# Mutating a nanobody against a GSKIP domain-containing protein

The surface this nanobody covers is a stretch of β-strands and neighbouring loops on a GSKIP domain-containing protein from Fomitopsidaceae. All structures and binding effects here are computed, not measured.

Target sequence: MDCQQTVAPSSSVSGSPHSLPDAFPGGELLNALKEHSFGISHYGILRTSPHEAKARVVLLEENVVTVLLTTDGYSIADGDECRGGTFESLEDLLAAVSPRFVESRQQSLIAKLQLLAESEDRQKEI

Starting nanobody: QVQLQESGGGLVQAGGSLRLSCAASGSVSSFRTVGWYRQAPGKQREFVAISTRKGSDYAGSVKGRFTISRDNAKNTVYLQMNSLEPEDTAVYYCNVSLGGEQYWGQGTQVTVSA

This is the structural model for those sequences.
Amino acid sequence: MDCQQTVAPSSSVSGSPHSLPDAFPGGELLNALKEHSFGISHYGILRTSPHEAKARVVLLEENVVTVLLTTDGYSIADGDECRGGTFESLEDLLAAVSPRFVESRQQSLIAKLQLLAESEDRQKEI
Amino acid sequence: QVQLQESGGGLVQAGGSLRLSCAASGSVSSFRTVGWYRQAPGKQREFVAISTRKGSDYAGSVKGRFTISRDNAKNTVYLQMNSLEPEDTAVYYCNVSLGGEQYWGQGTQVTVSA
């Protein structure tokens, strides 16, 4: 049990927006978006609360979706563009709805491997 | 480093218009995706408009009234806001994505009086 999560709103009156963006779900969503930014065109965090986080995401296909993260996992909040249900990770969600994300992930991995191979072939960098 | 500076906010009567500008400085040759977001007092930040290479997308509440545009040569993004309503009162932020990072401006206040 992580006691730091108990910093969520202590007010008895609803409607007061107290959030902790460096924890679940807001912090996790932000970190996942940053980690996968190689494969998305744009993102902006819309809302965070102790129970959910939402972000507007522009795919490399230039489609715009709203990503929701809760304890149930990742999903697309806009029903017309939803192709799957709930995903365990942002990567799985993006792979399911964005073929260009998958291509970009491959290119990013290949580029990192090539840089590593060049470093080994050309000796230590100075 | 990219720095964003919003301007063009102010007080306007309902039914009026404002044009917001967001100037970018630093090592920026062009924007791929640019957005405008807003936050009203006591509310969470909400999406307003986004410009992509395929075109623009808008929140339902502003569609038909707001237009996002950009001038990549000047590294500037605009939000033309027409037929303003009191519910449009908020701090408006521009946002750009470059190299996998998000950059936000400081915000400009828009106040629409009835």

Numbering runs sequentially along each chain, without an antibody scheme. Each step mutates the parent, the best binder so far.

## Step 1: Ser97Glu

Problem: Is Ser97Glu likely to make the binder stickier toward the target?

Solution: No, likely less sticky. Ser97, in CDR3, rests against target His42 and hydrogen-bonds to it. The variant has no reliable pose, perhaps because glutamate is too long for the space. The parent stays.

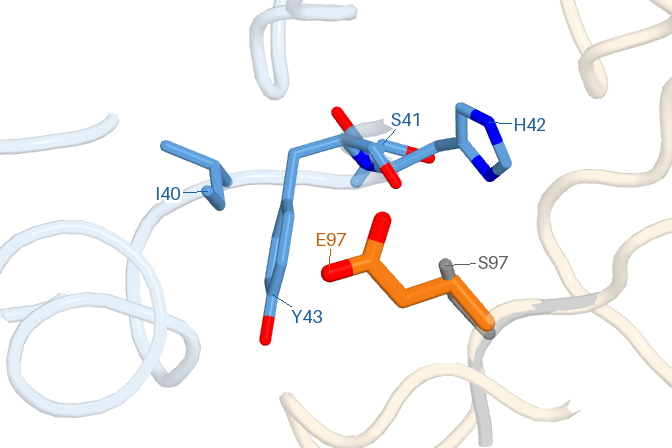
Ser97Glu overlaid on the parent's pose near target His42 and Tyr43, with the old side chain gray, the new one orange and target residues blue. Each close-up shows one of several predicted models, with close polar atoms joined by dashes; some don't hold up in repeat predictions, and the text doesn't count them.

## Step 2: Asp57Gly

Problem: Is predicted binding impaired by Asp57Gly?

Solution: Yes, impaired. Asp57, in CDR2, forms a salt bridge with target Arg56. Glycine has no side chain to supply that charge, which may be why its placement is uncertain. Aspartate stays.

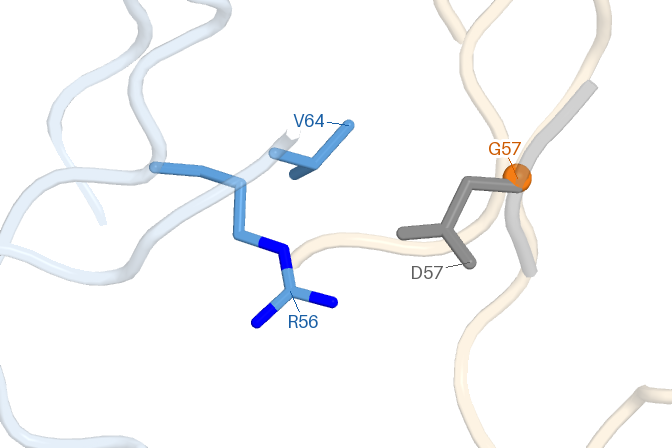
Asp57Gly overlaid on the parent's pose near target Arg56 and Val64.

## Step 3: Gln102Arg

Problem: Would the Gln102Arg variant be preferred over the parent for engaging the target?

Solution: No, the parent is predicted to bind better. Gln102, in CDR3, lies against target Tyr43 and hydrogen-bonds to its backbone. Arginine, which yields no dependable pose, is longer and cannot accept hydrogen bonds as an amide can; either might matter.

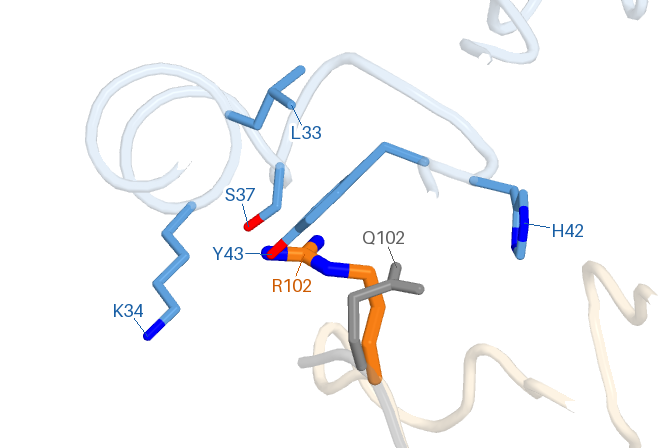
Gln102Arg overlaid on the parent's pose near target Lys34 and Tyr43.

## Step 4: Lys54Leu

Problem: Is Lys54Leu harmful or helpful?

Solution: Harmful, by prediction. Lys54, in CDR2, hydrogen-bonds to the backbone of target Glu61 and touches Glu62. Leucine finds no convincing pose, plausibly because it strips a positive, polar group from an acidic patch. Lysine stays.

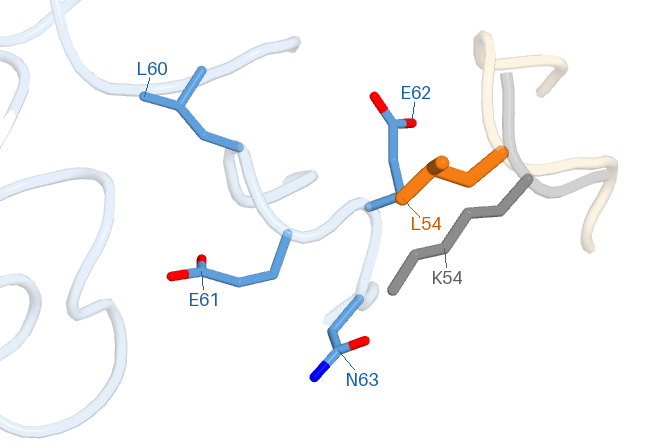
Lys54Leu overlaid on the parent's pose near target Glu61 and Glu62.

## Step 5: Thr52Asn

Problem: What is the expected effect of Thr52Asn on binding?

Solution: It is expected to diminish binding. Thr52, in CDR2, nestles against target Val58 and Glu62. Asparagine leaves the pose unresolved and may offer too little nonpolar surface here. The parent stays.

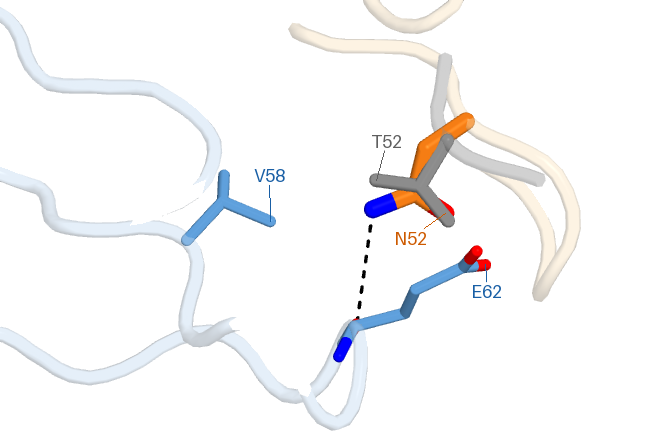
Thr52Asn near target Val58 and Glu62.

## Step 6: Thr33Pro

Problem: Is Thr33Pro likely to make the binder stickier?

Solution: Yes, likely stickier. Proline gives up this CDR1 position's hydrogen bond to target Ser41 but still leans on His42. Binder Ser97 trades its hydrogen bond to His42 for one to the target's Tyr43 backbone, and binder Gly100 also bonds to Tyr43. The rigid ring may help CDR3 settle indirectly. Pro33 is carried forward.

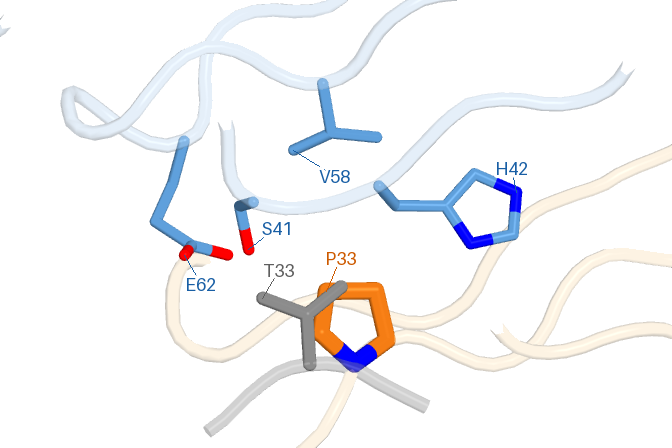
Thr33Pro near target Ser41 and His42.

## Step 7: Asp57Glu

Problem: Is predicted binding impaired by Asp57Glu?

Solution: No, it is preserved. Both acids form the salt bridge with target Arg56 and touch Val64. Taken with glycine's result, this suggests charge matters more than length. The parent keeps Asp57.

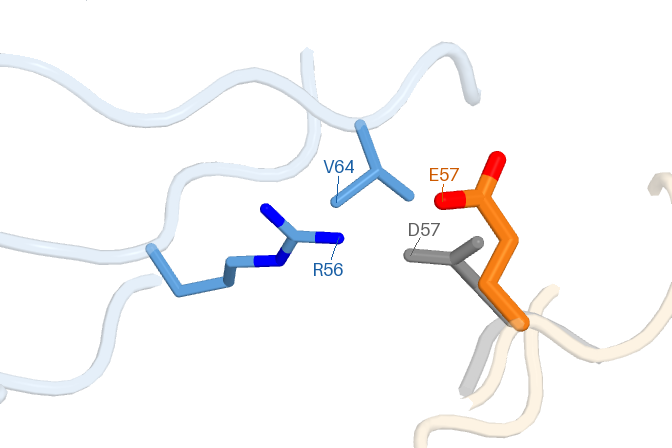
Asp57Glu near target Arg56 and Val64.

## Step 8: Ser97Glu

Problem: With Pro33 present, would the Ser97Glu variant be preferred over the parent?

Solution: No, the parent is predicted to bind far better. Ser97 now fits against target His42 and Tyr43, bonding to the latter's backbone. Glutamate again gives no trustworthy pose, consistent with a tight site suited to a small hydroxyl.

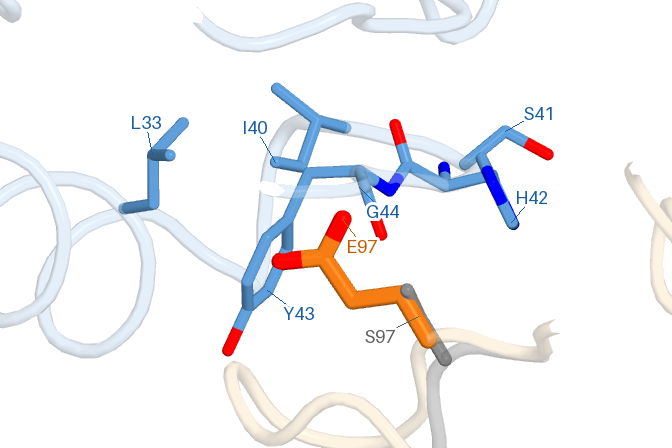
Ser97Glu overlaid on the parent's pose near target His42, Tyr43 and Gly44.

## Step 9: Pro33Leu

Problem: Is Pro33Leu harmful or helpful?

Solution: Very harmful, by prediction. Proline sits compactly against target His42, whereas the leucine variant cannot be placed with confidence. Added bulk or lost rigidity could be responsible. Proline stays.

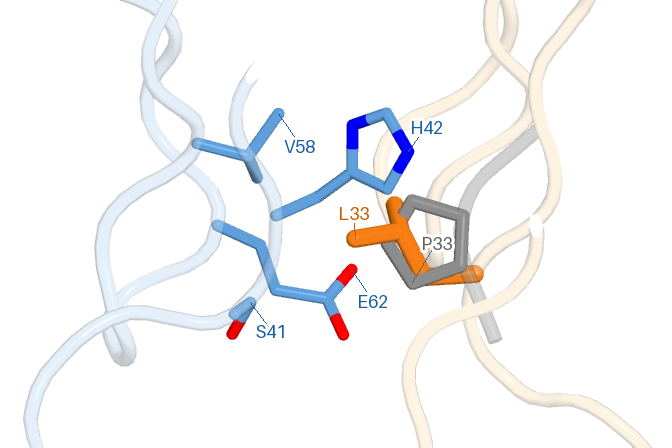
Pro33Leu near target His42 and Val58.

## Step 10: Pro33Ala

Problem: How is Pro33Ala expected to affect binding?

Solution: It is expected to diminish binding. Alanine still touches target His42, but the binder shifts. In its framework, Tyr37 gains a hydrogen bond to the target's Gly44 backbone but leaves Leu46, Gln44 stops packing against target Arg47, and Arg45 loses its bond to target Ile45. Small size alone seems insufficient, and proline stays.

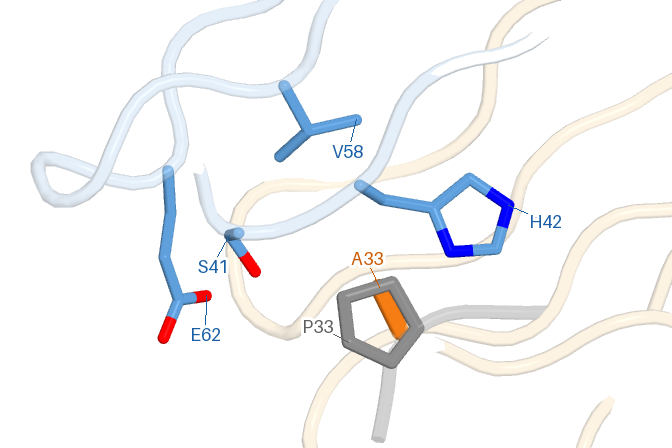
Pro33Ala near target Ser41 and His42.

## Step 11: Thr52Leu

Problem: Is Thr52Leu likely to make the binder stickier?

Solution: Yes, likely stickier. Leucine contacts target Val58 as threonine does, and its larger nonpolar surface may suit that neighbour better. Binder Arg53 and Lys54 stop packing against target Glu62, while the Lys54 backbone gains a hydrogen bond to it. Leu52 is carried forward.

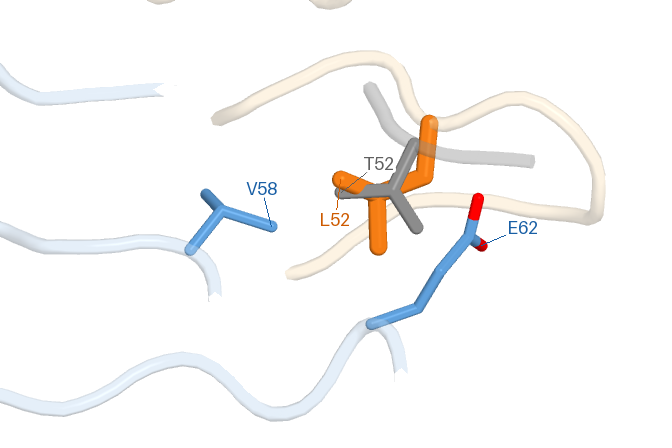
Thr52Leu near target Val58 and Glu62.

## Step 12: Gly35Glu

Problem: Is predicted binding impaired by Gly35Glu?

Solution: Not at all; it is enhanced. Gly35, in CDR1, only grazes target His42. Glutamate reaches both His42 and Arg56, hydrogen-bonding to the first and forming a salt bridge with the second. This probably outweighs the contacts that binder Tyr37 and Ile50 lose with target His42, and Leu52 with target Val58. Binder Arg45 also gains a bond to the target's Gly15 backbone. Glu35 is carried forward.

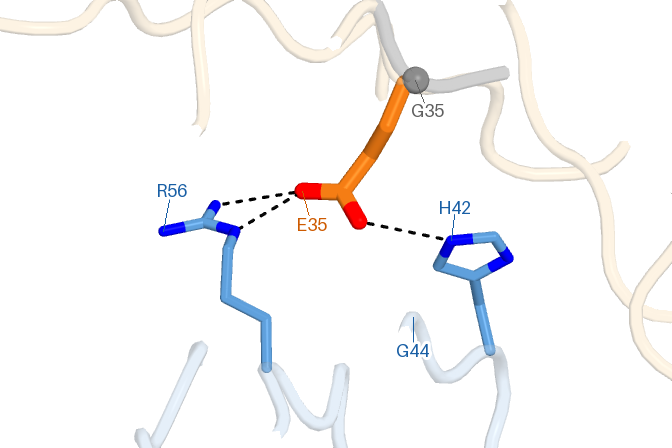
Gly35Glu near target His42 and Arg56, with the old binder overlaid on the new pose.

## Step 13: Glu35His

Problem: Would the Glu35His variant be preferred over the parent?

Solution: No, the parent is predicted to bind far better. Histidine can hydrogen-bond but lacks the negative charge that pairs with target Arg56, a likely reason no credible pose emerges.

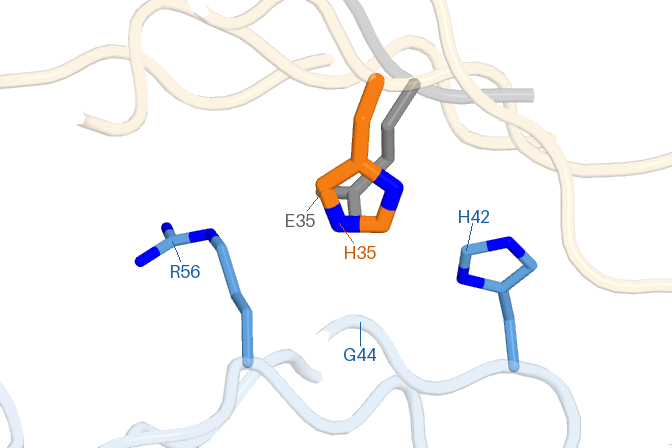
Glu35His near target His42 and Arg56.

## Step 14: Leu52Arg

Problem: Is Leu52Arg harmful or helpful?

Solution: Neither, by prediction. Leu52 now lies against target Glu62. Arginine keeps that contact and adds a salt bridge and a hydrogen bond to the Glu62 backbone. However, binder Arg53 loses its bond to that residue and binder Arg45 its bond to target Ser16, so the changes may cancel. Leucine stays.

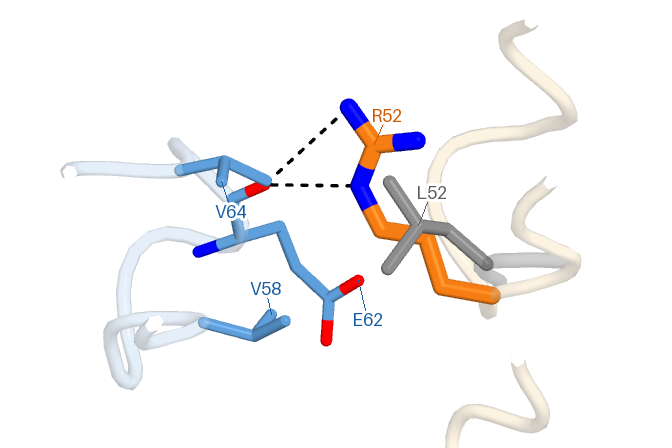
Leu52Arg near target Val58, Glu62 and Val64.

## Step 15: Pro33Val

Problem: What is Pro33Val expected to do to binding?

Solution: It is expected to diminish binding. Valine touches target Val58 as well as His42, while binder Arg45 loses its bond to the target's Gly15 backbone. The extra contact apparently cannot replace proline's shape or rigidity. Proline stays.

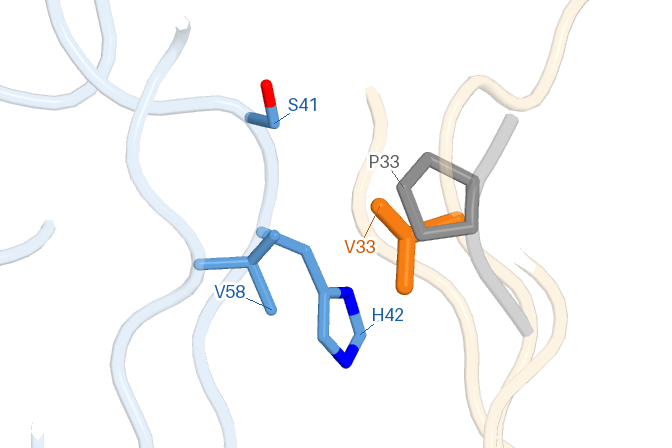
Pro33Val near target His42 and Val58.

## Step 16: Glu35Tyr

Problem: Is Glu35Tyr likely to make the binder stickier?

Solution: No, likely much less sticky. Tyrosine puts a bulky, neutral ring where glutamate links target His42 and Arg56, and the pose becomes uncertain. As with histidine, lost charge and crowding are plausible causes. Glutamate stays.

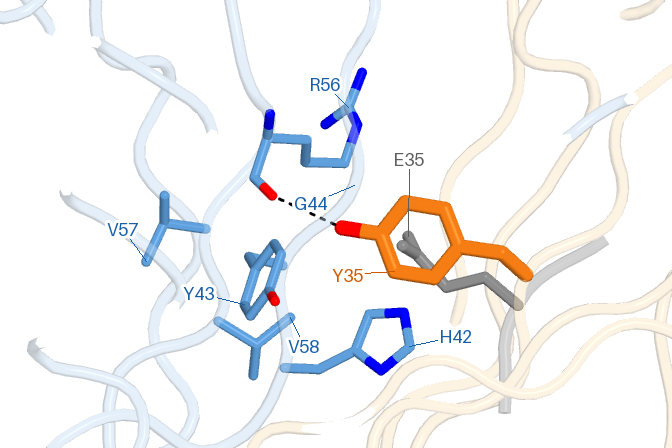
Glu35Tyr near target His42, Gly44 and Arg56.

## Step 17: Val96Leu

Problem: Is predicted binding impaired by Val96Leu?

Solution: No, it is preserved. Either residue at this CDR3 position merely brushes target His42, so the swap probably has little to act on. Valine stays.

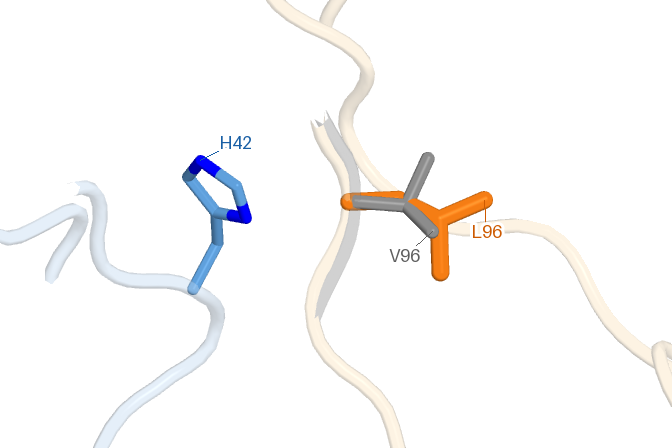
Val96Leu near target His42.

## Step 18: Ile50Thr

Problem: Would the Ile50Thr variant be preferred over the parent?

Solution: No, the parent is predicted to bind better. Ile50, in CDR2, makes only glancing contact with target Arg56 and Val58. Threonine hydrogen-bonds to Arg56, and the binder shifts. Its Asp57 regains a salt bridge with that arginine and its Gln102 bonds to target Tyr43, but its Tyr37 leaves Arg56 and its Arg45 releases target Gly15 and Ser16. The losses seem to outweigh the gains.

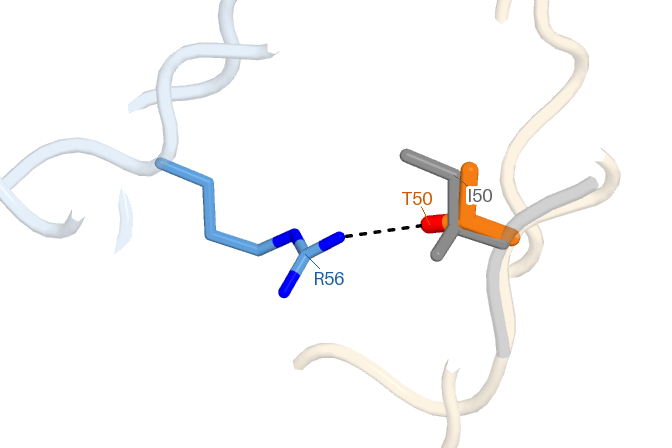
Ile50Thr near target Arg56, with the old binder overlaid on the new pose.

## The resulting design

The best design carries Thr33Pro, Gly35Glu and Thr52Leu. It has a confidently modelled interface and is predicted to bind far better than the start.

Final nanobody: QVQLQESGGGLVQAGGSLRLSCAASGSVSSFRPVEWYRQAPGKQREFVAISLRKGSDYAGSVKGRFTISRDNAKNTVYLQMNSLEPEDTAVYYCNVSLGGEQYWGQGTQVTVSA

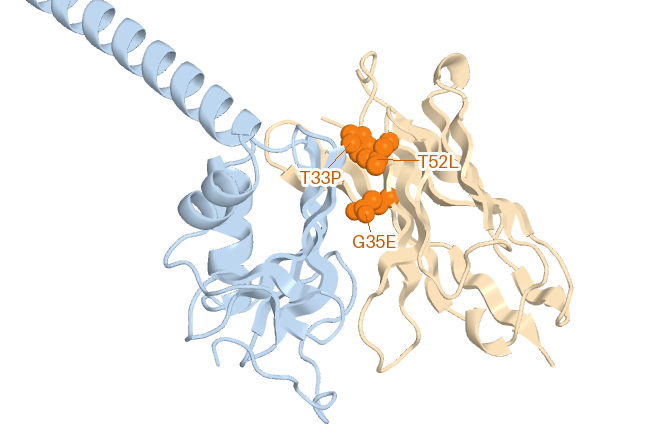
The final complex, target pale blue and binder pale orange, with side chains that differ from the start as orange spheres.

## What this target wants

The predictions favor a binder built around target His42 and Arg56, with glutamate at binder position 35 engaging both and a compact, rigid proline at 33. In CDR3, they favor small, polar Ser97 and the amide of Gln102 along the target strand from His42 to Ile45.

Near target Glu62, they favor lysine at binder position 54 and a longer side chain at 52, where leucine and arginine fare alike. Either acid serves at 57, although its salt bridge is absent from the final model. Framework Tyr37, Gln44 and Arg45 extend the interface, with Arg45 holding the target backbone at Gly15 and Ser16.

The predictions disfavor histidine or tyrosine at binder position 35, the tested alternatives to proline at 33, glutamate at 97, arginine at 102, asparagine at 52, leucine at 54 and glycine at 57. They also caution against chasing a new contact, as with threonine at 50, when it comes with a shift that loosens the framework's hold.